Mutating a minibinder against an NTPase from Methanoregulaceae

Target, an NTPase from Methanoregulaceae (possibly one domain of it): MDPAESGMNILITGAPGCGKTTLIENVARELAGVPLAGFVTREIRDAGERSGFALVSFCGRKGILAHVSMKSHWRVGKFGVDVPGFEAFLQELRLADARLVIIDEIGKMECLSPLFRMRVTEVLDGPWVLLATIALRGTPFIEVVKARRDVEVFLLDRRNQEKVAGDVTLKVRGALGITGRGS

Starting binder: SEAERAFDEARREFARNYVLNQEAFDRAARAGVNYDRIRDPDEEESRRLQRRVFEARRRYKSQ

Here is the predicted structure of the unmutated complex.
Amino acid sequence: MDPAESGMNILITGAPGCGKTTLIENVARELAGVPLAGFVTREIRDAGERSGFALVSFCGRKGILAHVSMKSHWRVGKFGVDVPGFEAFLQELRLADARLVIIDEIGKMECLSPLFRMRVTEVLDGPWVLLATIALRGTPFIEVVKARRDVEVFLLDRRNQEKVAGDVTLKVRGALGITGRGS
Amino acid sequence: SEAERAFDEARREFARNYVLNQEAFDRAARAGVNYDRIRDPDEEESRRLQRRVFEARRRYKSQ
Repeated sequence: MDPAESGMNILITGAPGCGKTTLIENVARELAGVPLAGFVTREIRDAGERSGFALVSFCGRKGILAHVSMKSHWRVGKFGVDVPGFEAFLQELRLADARLVIIDEIGKMECLSPLFRMRVTEVLDGPWVLLATIALRGTPFIEVVKARRDVEVFLLDRRNQEKVAGDVTLKVRGALGITGRGS
Repeated sequence: SEAERAFDEARREFARNYVLNQEAFDRAARAGVNYDRIRDPDEEESRRLQRRVFEARRRYKSQ
């Protein structure tokens, strides 16, 4: 009897553009019956160029994390980051009934928000299974998260995508107590 | 175990450095400094501590 076994922290890191979001979305799809909370980040493109980043929660809420046209004193590269809007978006996530929390991404822009850092810490310390993407390099918070004793970090690159996806899916299913007999 | 103690020691030292670095990042960000311009107060020390944690973690996890 070990209810602490139901909490697990799985982090996927890798260079930008290596397929982290695709992997996360594929795993989420394979676990479609599981009570799930959190969000993913998607590119906003304009004339073929990246112009910003959108947020989509698993309960269907949408927001804008950052944009080249965003008027904000929080900036990363050419992007203004809407920290207040991101914090409002985070307040609407419904964690209480979830068993799996998906966060894409624990990254430079998101970590400008103290509320986000607090919520990530709560999930890491809590009973949920966490599946998150995390920046390869980043803020001091990002590095502390990757150094935790209770996290497992997978490095994703172009050579290991299928293996990592399989390994992660198995670990998440095991942590959730889902043992498939095949269909 | 010896690997576990080494990992915990490396993590504690890294955590002390993290407090200072996170405070510096937060101050700069609130003042409107672009993330790309925020500097680690002591980049050499931070890299040393990070590598030490990484190596200690690898040894601990390989048992």

All structures and binding effects described here were predicted from modelled interfaces, and none was measured.

1. The first round tested R11->K in the binder's first helix, where the arginine lay close to the like-charged target residue R149. The predicted outcome was a large loss of affinity. The variant could not be placed reliably on the target. Lysine keeps the positive charge, so the arginine's reach or its guanidinium group may have mattered, though the contacts did not explain the loss. The starting design was retained.

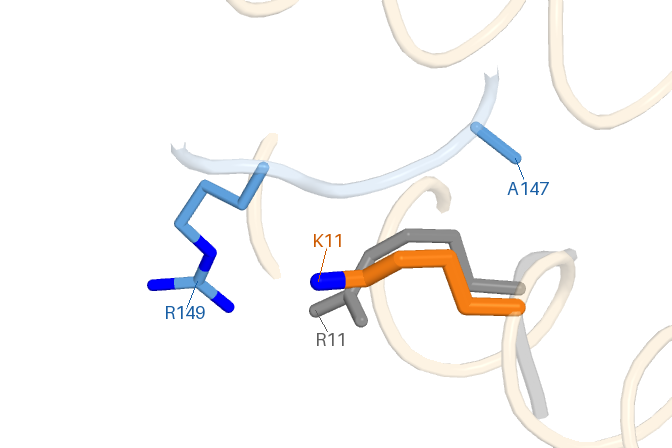
R11->K beside target A147 and R149, with the old side chain gray, the new one orange and target residues blue. The close-ups each come from a single predicted structure, whose polar contacts are dashed; the description keeps to bonds found in a majority of the models.

2. Q50->K, in the second helix, replaced a glutamine that lay against target E143 and hydrogen-bonded to it. The predicted grip on the target tightened greatly. K50 kept the side-chain contact and formed a salt bridge with E143, probably a better match for an acidic partner than a neutral amide. Binder F54 also settled against target K146 and A147, and binder R57 against A147, while binder Q22 lost its hydrogen bond to the target's F141 backbone. This became the best design so far.

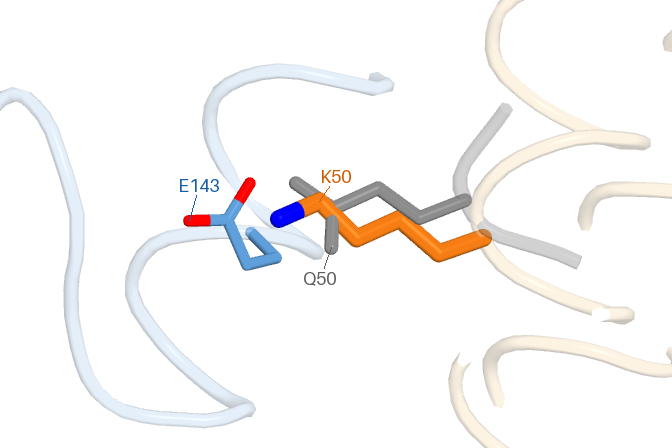
Q50->K with target E143.

3. This round combined A29->S in the first helix with K61->F in the second. A29 had only grazed target H73 and W74, while K61 had hydrogen-bonded to the backbone of target R149. With both mutations, the modelled hold was about unchanged. S29 remained peripheral, now also brushing target L112, and F61 rested against R149. The ring's contact may have made up for the lost hydrogen bond, but the two effects could not be separated. Neither mutation was kept.

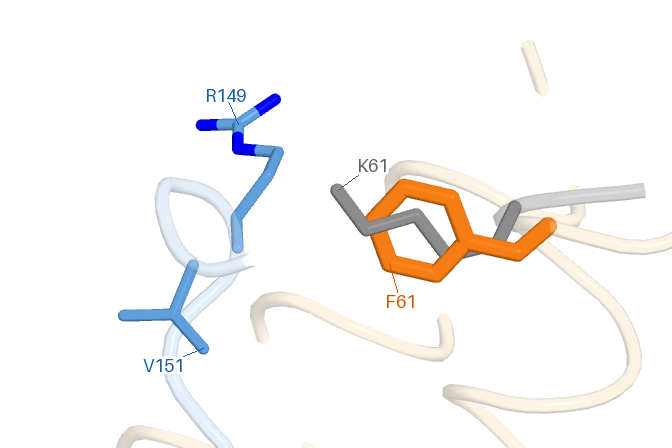
K61->F with target R149 and V151.

4. Q22->R changed a first-helix glutamine that leaned on target R117. Predicted affinity fell sharply, and no dependable bound arrangement emerged. A longer side chain may have been hard to fit here, and its positive charge next to R117 could have added to the difficulty. Q22 stayed.

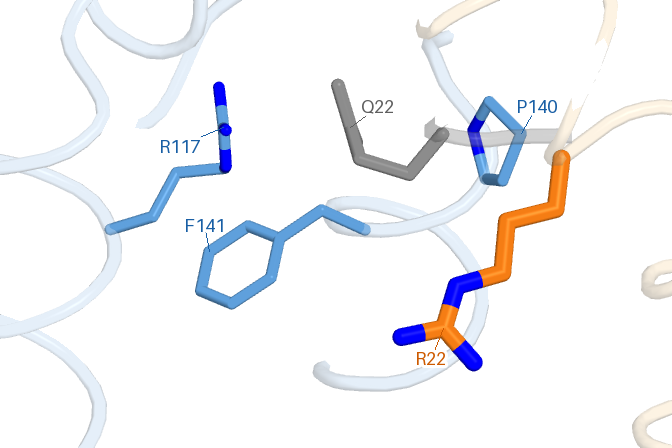
Q22->R with target R117, P140 and F141.

5. F14->K replaced a first-helix ring that covered target E143, V144 and A147. The variant's computed grip loosened greatly, and its position on the target was uncertain. Although lysine could in principle pair with E143, V144 and A147 offer a nonpolar surface that probably suited the ring much better. F14 was retained.

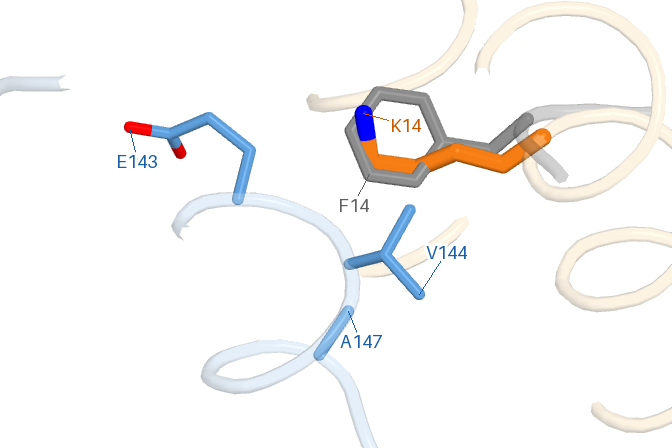
F14->K with target E143, V144 and A147.

6. F54->L altered the second-helix residue lying against target K146 and A147. With this mutation, the predicted hold loosened. L54 made no lasting contact with the target, which suggested that being hydrophobic was not enough: the ring's reach and broad face were probably needed to meet A147 and the hydrocarbon part of K146. The mutation was dropped.

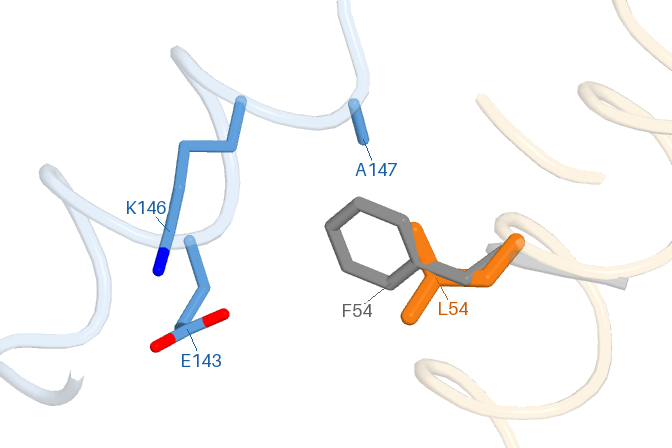
F54->L with target E143, K146 and A147.

7. Q22->Y returned to the glutamine resting on target R117. The prediction was a large loss of affinity, with no trustworthy placement of the binder. Tyrosine is uncharged, so charge repulsion could not account for both substitutions at this position. Both were bulkier than glutamine, making limited room a plausible shared cause. Q22 again stayed.

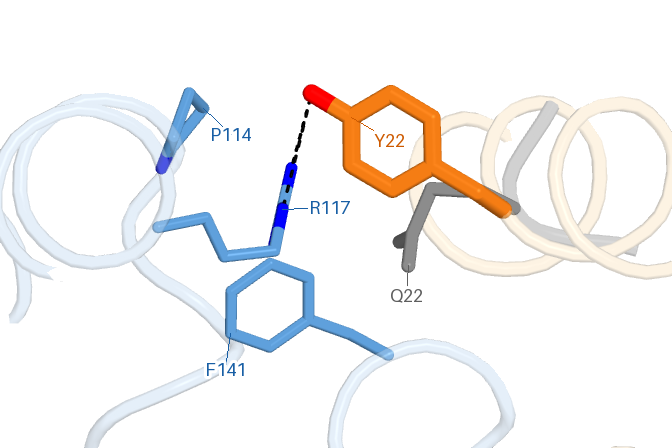
Q22->Y with target P114, R117 and F141.

8. D40->Y changed a residue in the loop between the binder's helices that had no consistent target contact. The modelled grip tightened. Y40 lay against target P140, and aromatic rings often stack well on proline, so this added surface probably helped. Binder F25 also gained contact with target C111 and T139, and the backbone of binder R30 hydrogen-bonded to target H73. The variant became the best design so far.

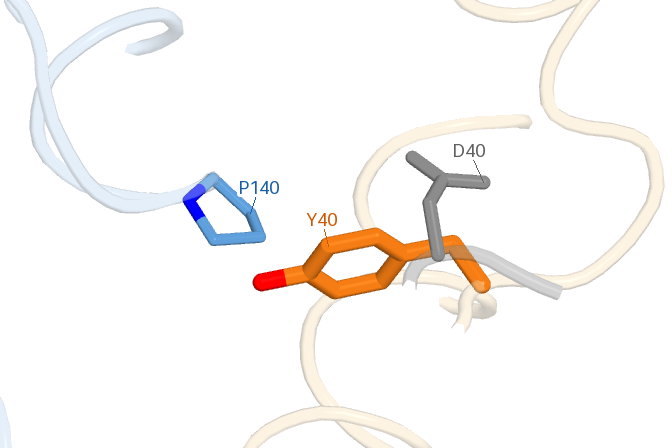
D40->Y with target P140.

9. Y40->W in the loop was paired with Y60->R in the second helix. Y40 had touched target P140, and Y60 had rested on target R149. With this pair, the predicted hold loosened greatly. W40 reached T139 as well as P140, while R60 brought a positive charge close to R149. Binder R11 and Q22 gained contacts, but the hydrogen bonds from binder R30 and K61 disappeared, as did the contact between binder F54 and target A147. Repulsion at R149 was a plausible cause, although neither mutation was tested alone. Both were discarded.

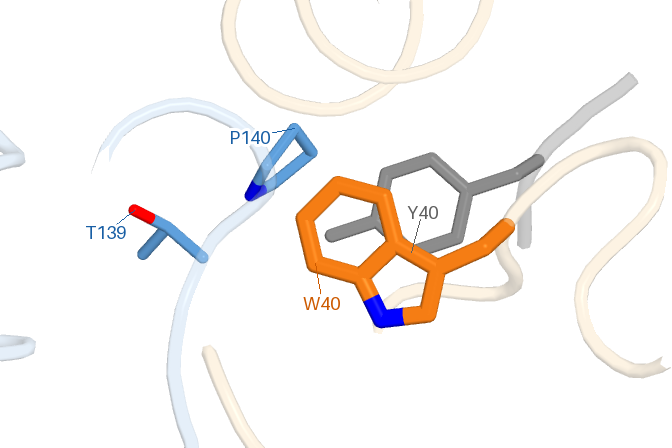
Y40->W with target T139 and P140.

10. A15->L and A29->V enlarged two alanines in the first helix. A15 had no regular target contact, and A29 had only skimmed target H73, W74 and L112. The predicted outcome was a gain of affinity. L15 met target V144, while V29 nestled against L112 and hydrogen-bonded through its backbone to H73. Binder R11 gained a hydrogen bond to the target's A147 backbone, although binder Q22, N34 and V53 lost contacts. Fuller hydrophobic packing probably helped, but neither mutation could be credited alone. Both entered the best design so far.

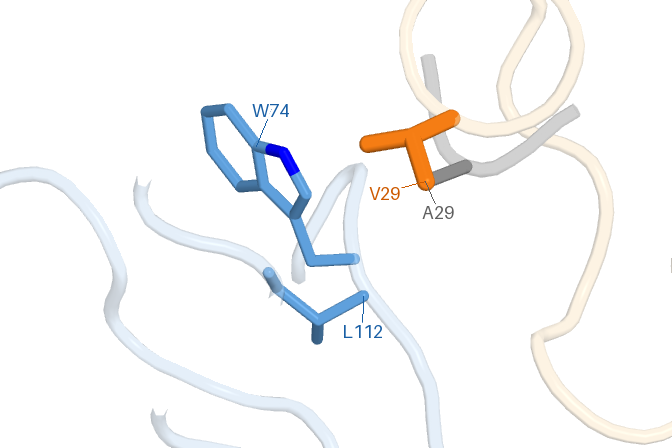
A29->V with target W74 and L112.

11. R57->V replaced a second-helix arginine that touched target A147 and hydrogen-bonded to the backbone of target K146, R148 and V151. The computed grip loosened. V57 scarcely reached A147, and binder K61 shifted its hydrogen bond from the target's R149 backbone to that of V151. The likely reason was that valine's short, nonpolar side chain cannot donate hydrogen bonds to the carbonyls where this target helix ends. R57 was kept.

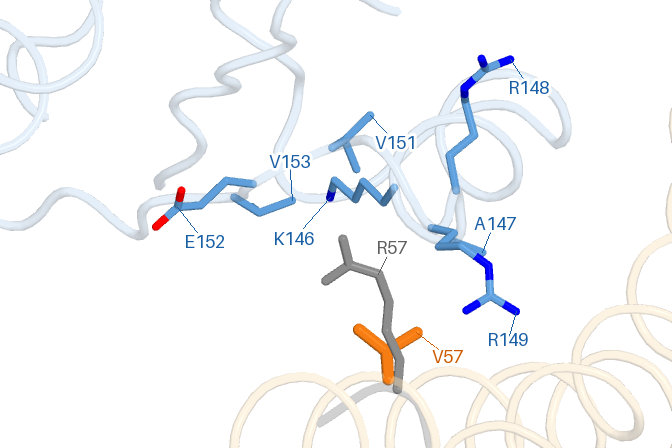
R57->V with target K146 through R149 and V151 through V153.

12. D36->F changed a loop aspartate that hydrogen-bonded to the backbone of target G77. With it, the predicted hold loosened greatly, and no convincing complex was obtained. Phenylalanine lacks the carboxylate that can accept a backbone hydrogen bond, and its bulk may also have disturbed the neighbouring binder Y35, whose backbone paired with that of target R75. D36 stayed.

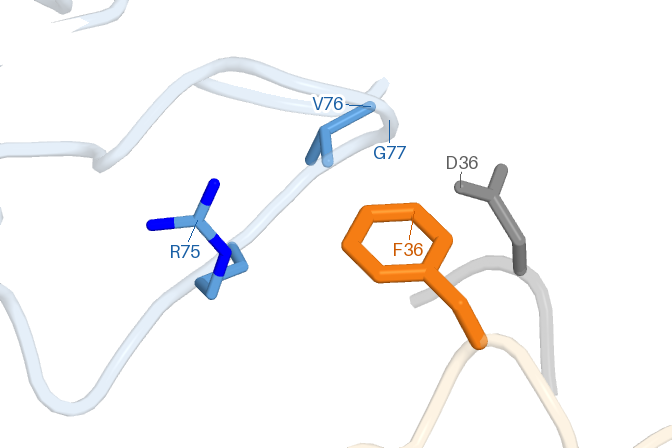
D36->F, laid onto the earlier design's pose, with target R75, V76 and G77.

13. R57->G and K61->T came together in the second helix. R57 had touched target A147 and bonded to the backbone of K146, R148 and V151, while K61 had bonded to that of R149. Predicted affinity dropped steeply. Neither new residue kept a stable target contact. Binder F54 also came away from target K146 and A147, and binder F25 from target C111. Losing both long donors probably released this end of the helix, and glycine may have destabilized it as well. Neither mutation was carried forward.

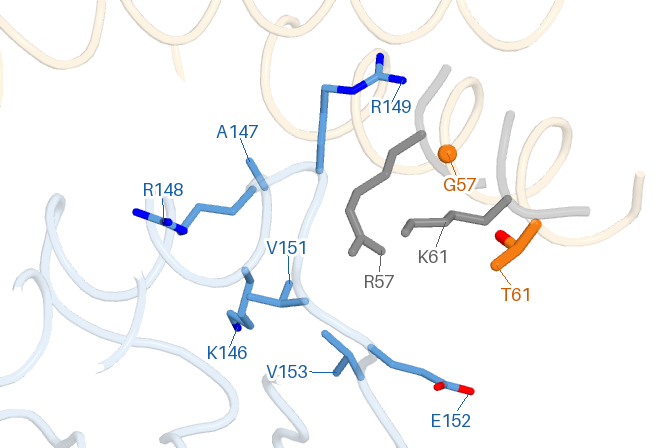
R57->G and K61->T with target K146 through R149 and V151 through V153.

14. K61->A, on its own, replaced the lysine bonded to the target's R149 backbone. The modelled grip loosened. A61 no longer engaged the target, and binder R57 lost its contact with target A147. Taken with round 3, where phenylalanine still touched R149, this suggested that position 61 needed a side chain large enough to reach the target, though not necessarily a charged one. K61 was retained.

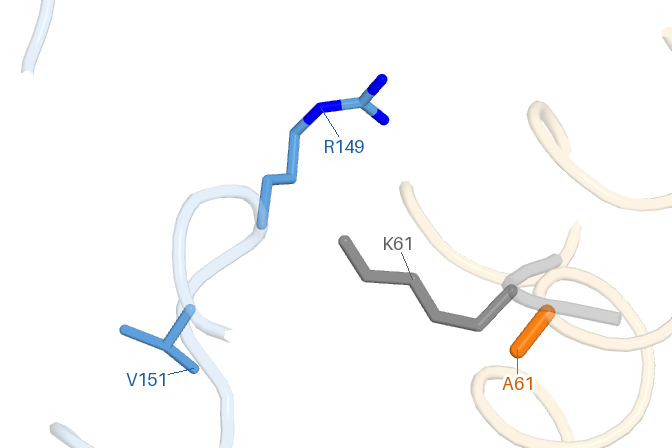
K61->A with target R149 and V151.

15. D8->N altered a first-helix aspartate that formed a salt bridge with target R149. With this mutation, the predicted hold was essentially unchanged, even though N8 made only glancing contact with R149. The bridge apparently contributed little, perhaps because binder E4 also offered R149 a negative charge. The best design so far kept D8.

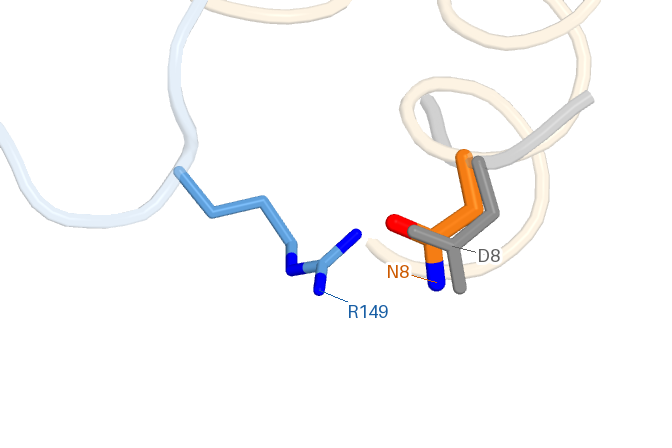
D8->N with target R149.

16. R57->K revisited the arginine that touched target A147 and bonded to the backbone of K146, R148 and V151. The prediction was no appreciable change in affinity. K57 lost the A147 contact but bonded to the same backbone positions. Set beside valine and glycine, this suggested that a long, positively charged donor was what mattered, and that either basic residue could serve. R57 remained in place.

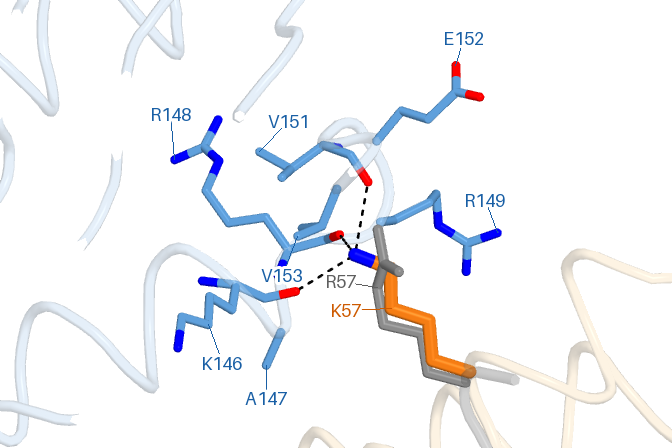
R57->K with target K146 through R149 and V151 through V153.

17. Y18->F removed the hydroxyl from a first-helix ring lying on target P140, F141 and V144. The predicted grip neither tightened nor loosened noticeably. F18 stayed on P140 and V144 and touched E143 in place of F141. The ring therefore seemed to do the work, with little help from the hydroxyl. Y18 was kept.

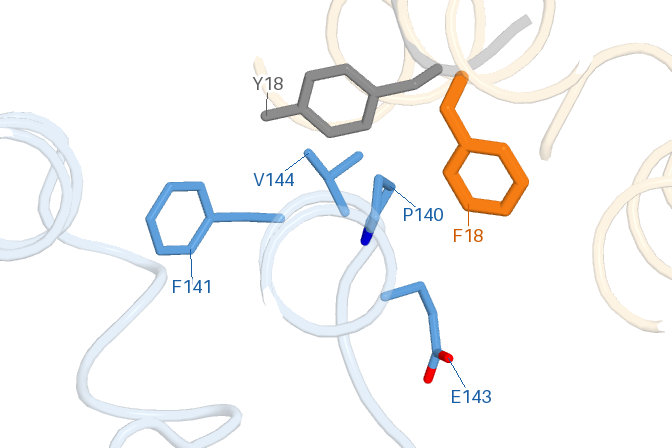
Y18->F with target P140, F141, E143 and V144.

The best design overall came from round 10 and carried A15->L, A29->V, D40->Y and Q50->K. It had a confidently modelled interface and was predicted to bind far better than the starting design.

Final binder: SEAERAFDEARREFLRNYVLNQEAFDRAVRAGVNYDRIRYPDEEESRRLKRRVFEARRRYKSQ

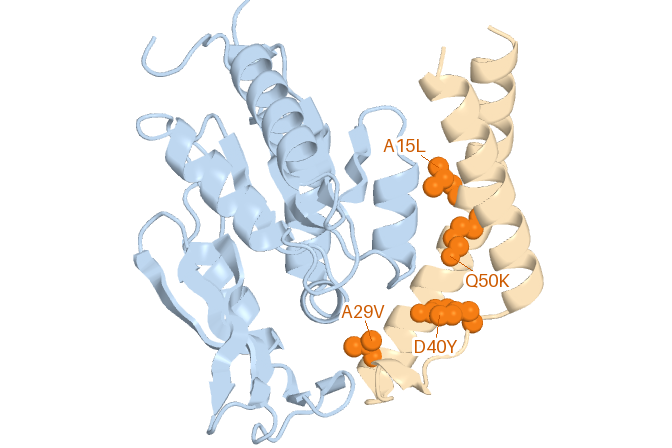
The whole final complex, with the target pale blue, the binder pale orange and side chains that differ from the start as orange spheres.

The predictions favored broad nonpolar coverage of the target helix from P140 to A147, with aromatic rings at binder positions 14, 18, 40 and 54. Leucine at 15 and valine at 29, favored as a pair, added contact with target V144 and L112, while binder F25 spanned target C111, L112, T139 and P140.

Around this core, they favored lysine at binder position 50 beside target E143, although its salt bridge did not persist in the final model. They also favored arginine or lysine at 57 for the target backbone from K146 to V151, a side chain at 61 long enough to reach target R149, arginine at 11, and aspartate at 36 for the target's G77 backbone. The hydroxyl of binder Y18 and the charge of binder D8 appeared dispensable.

The changes to avoid, according to the predictions, were lysine at 11 or 14, bulkier residues at 22, phenylalanine at 36, leucine at 54, and short side chains at 57 or 61. Tryptophan at 40 with arginine at 60 was disfavored as a pair, possibly because it put another positive charge beside target R149.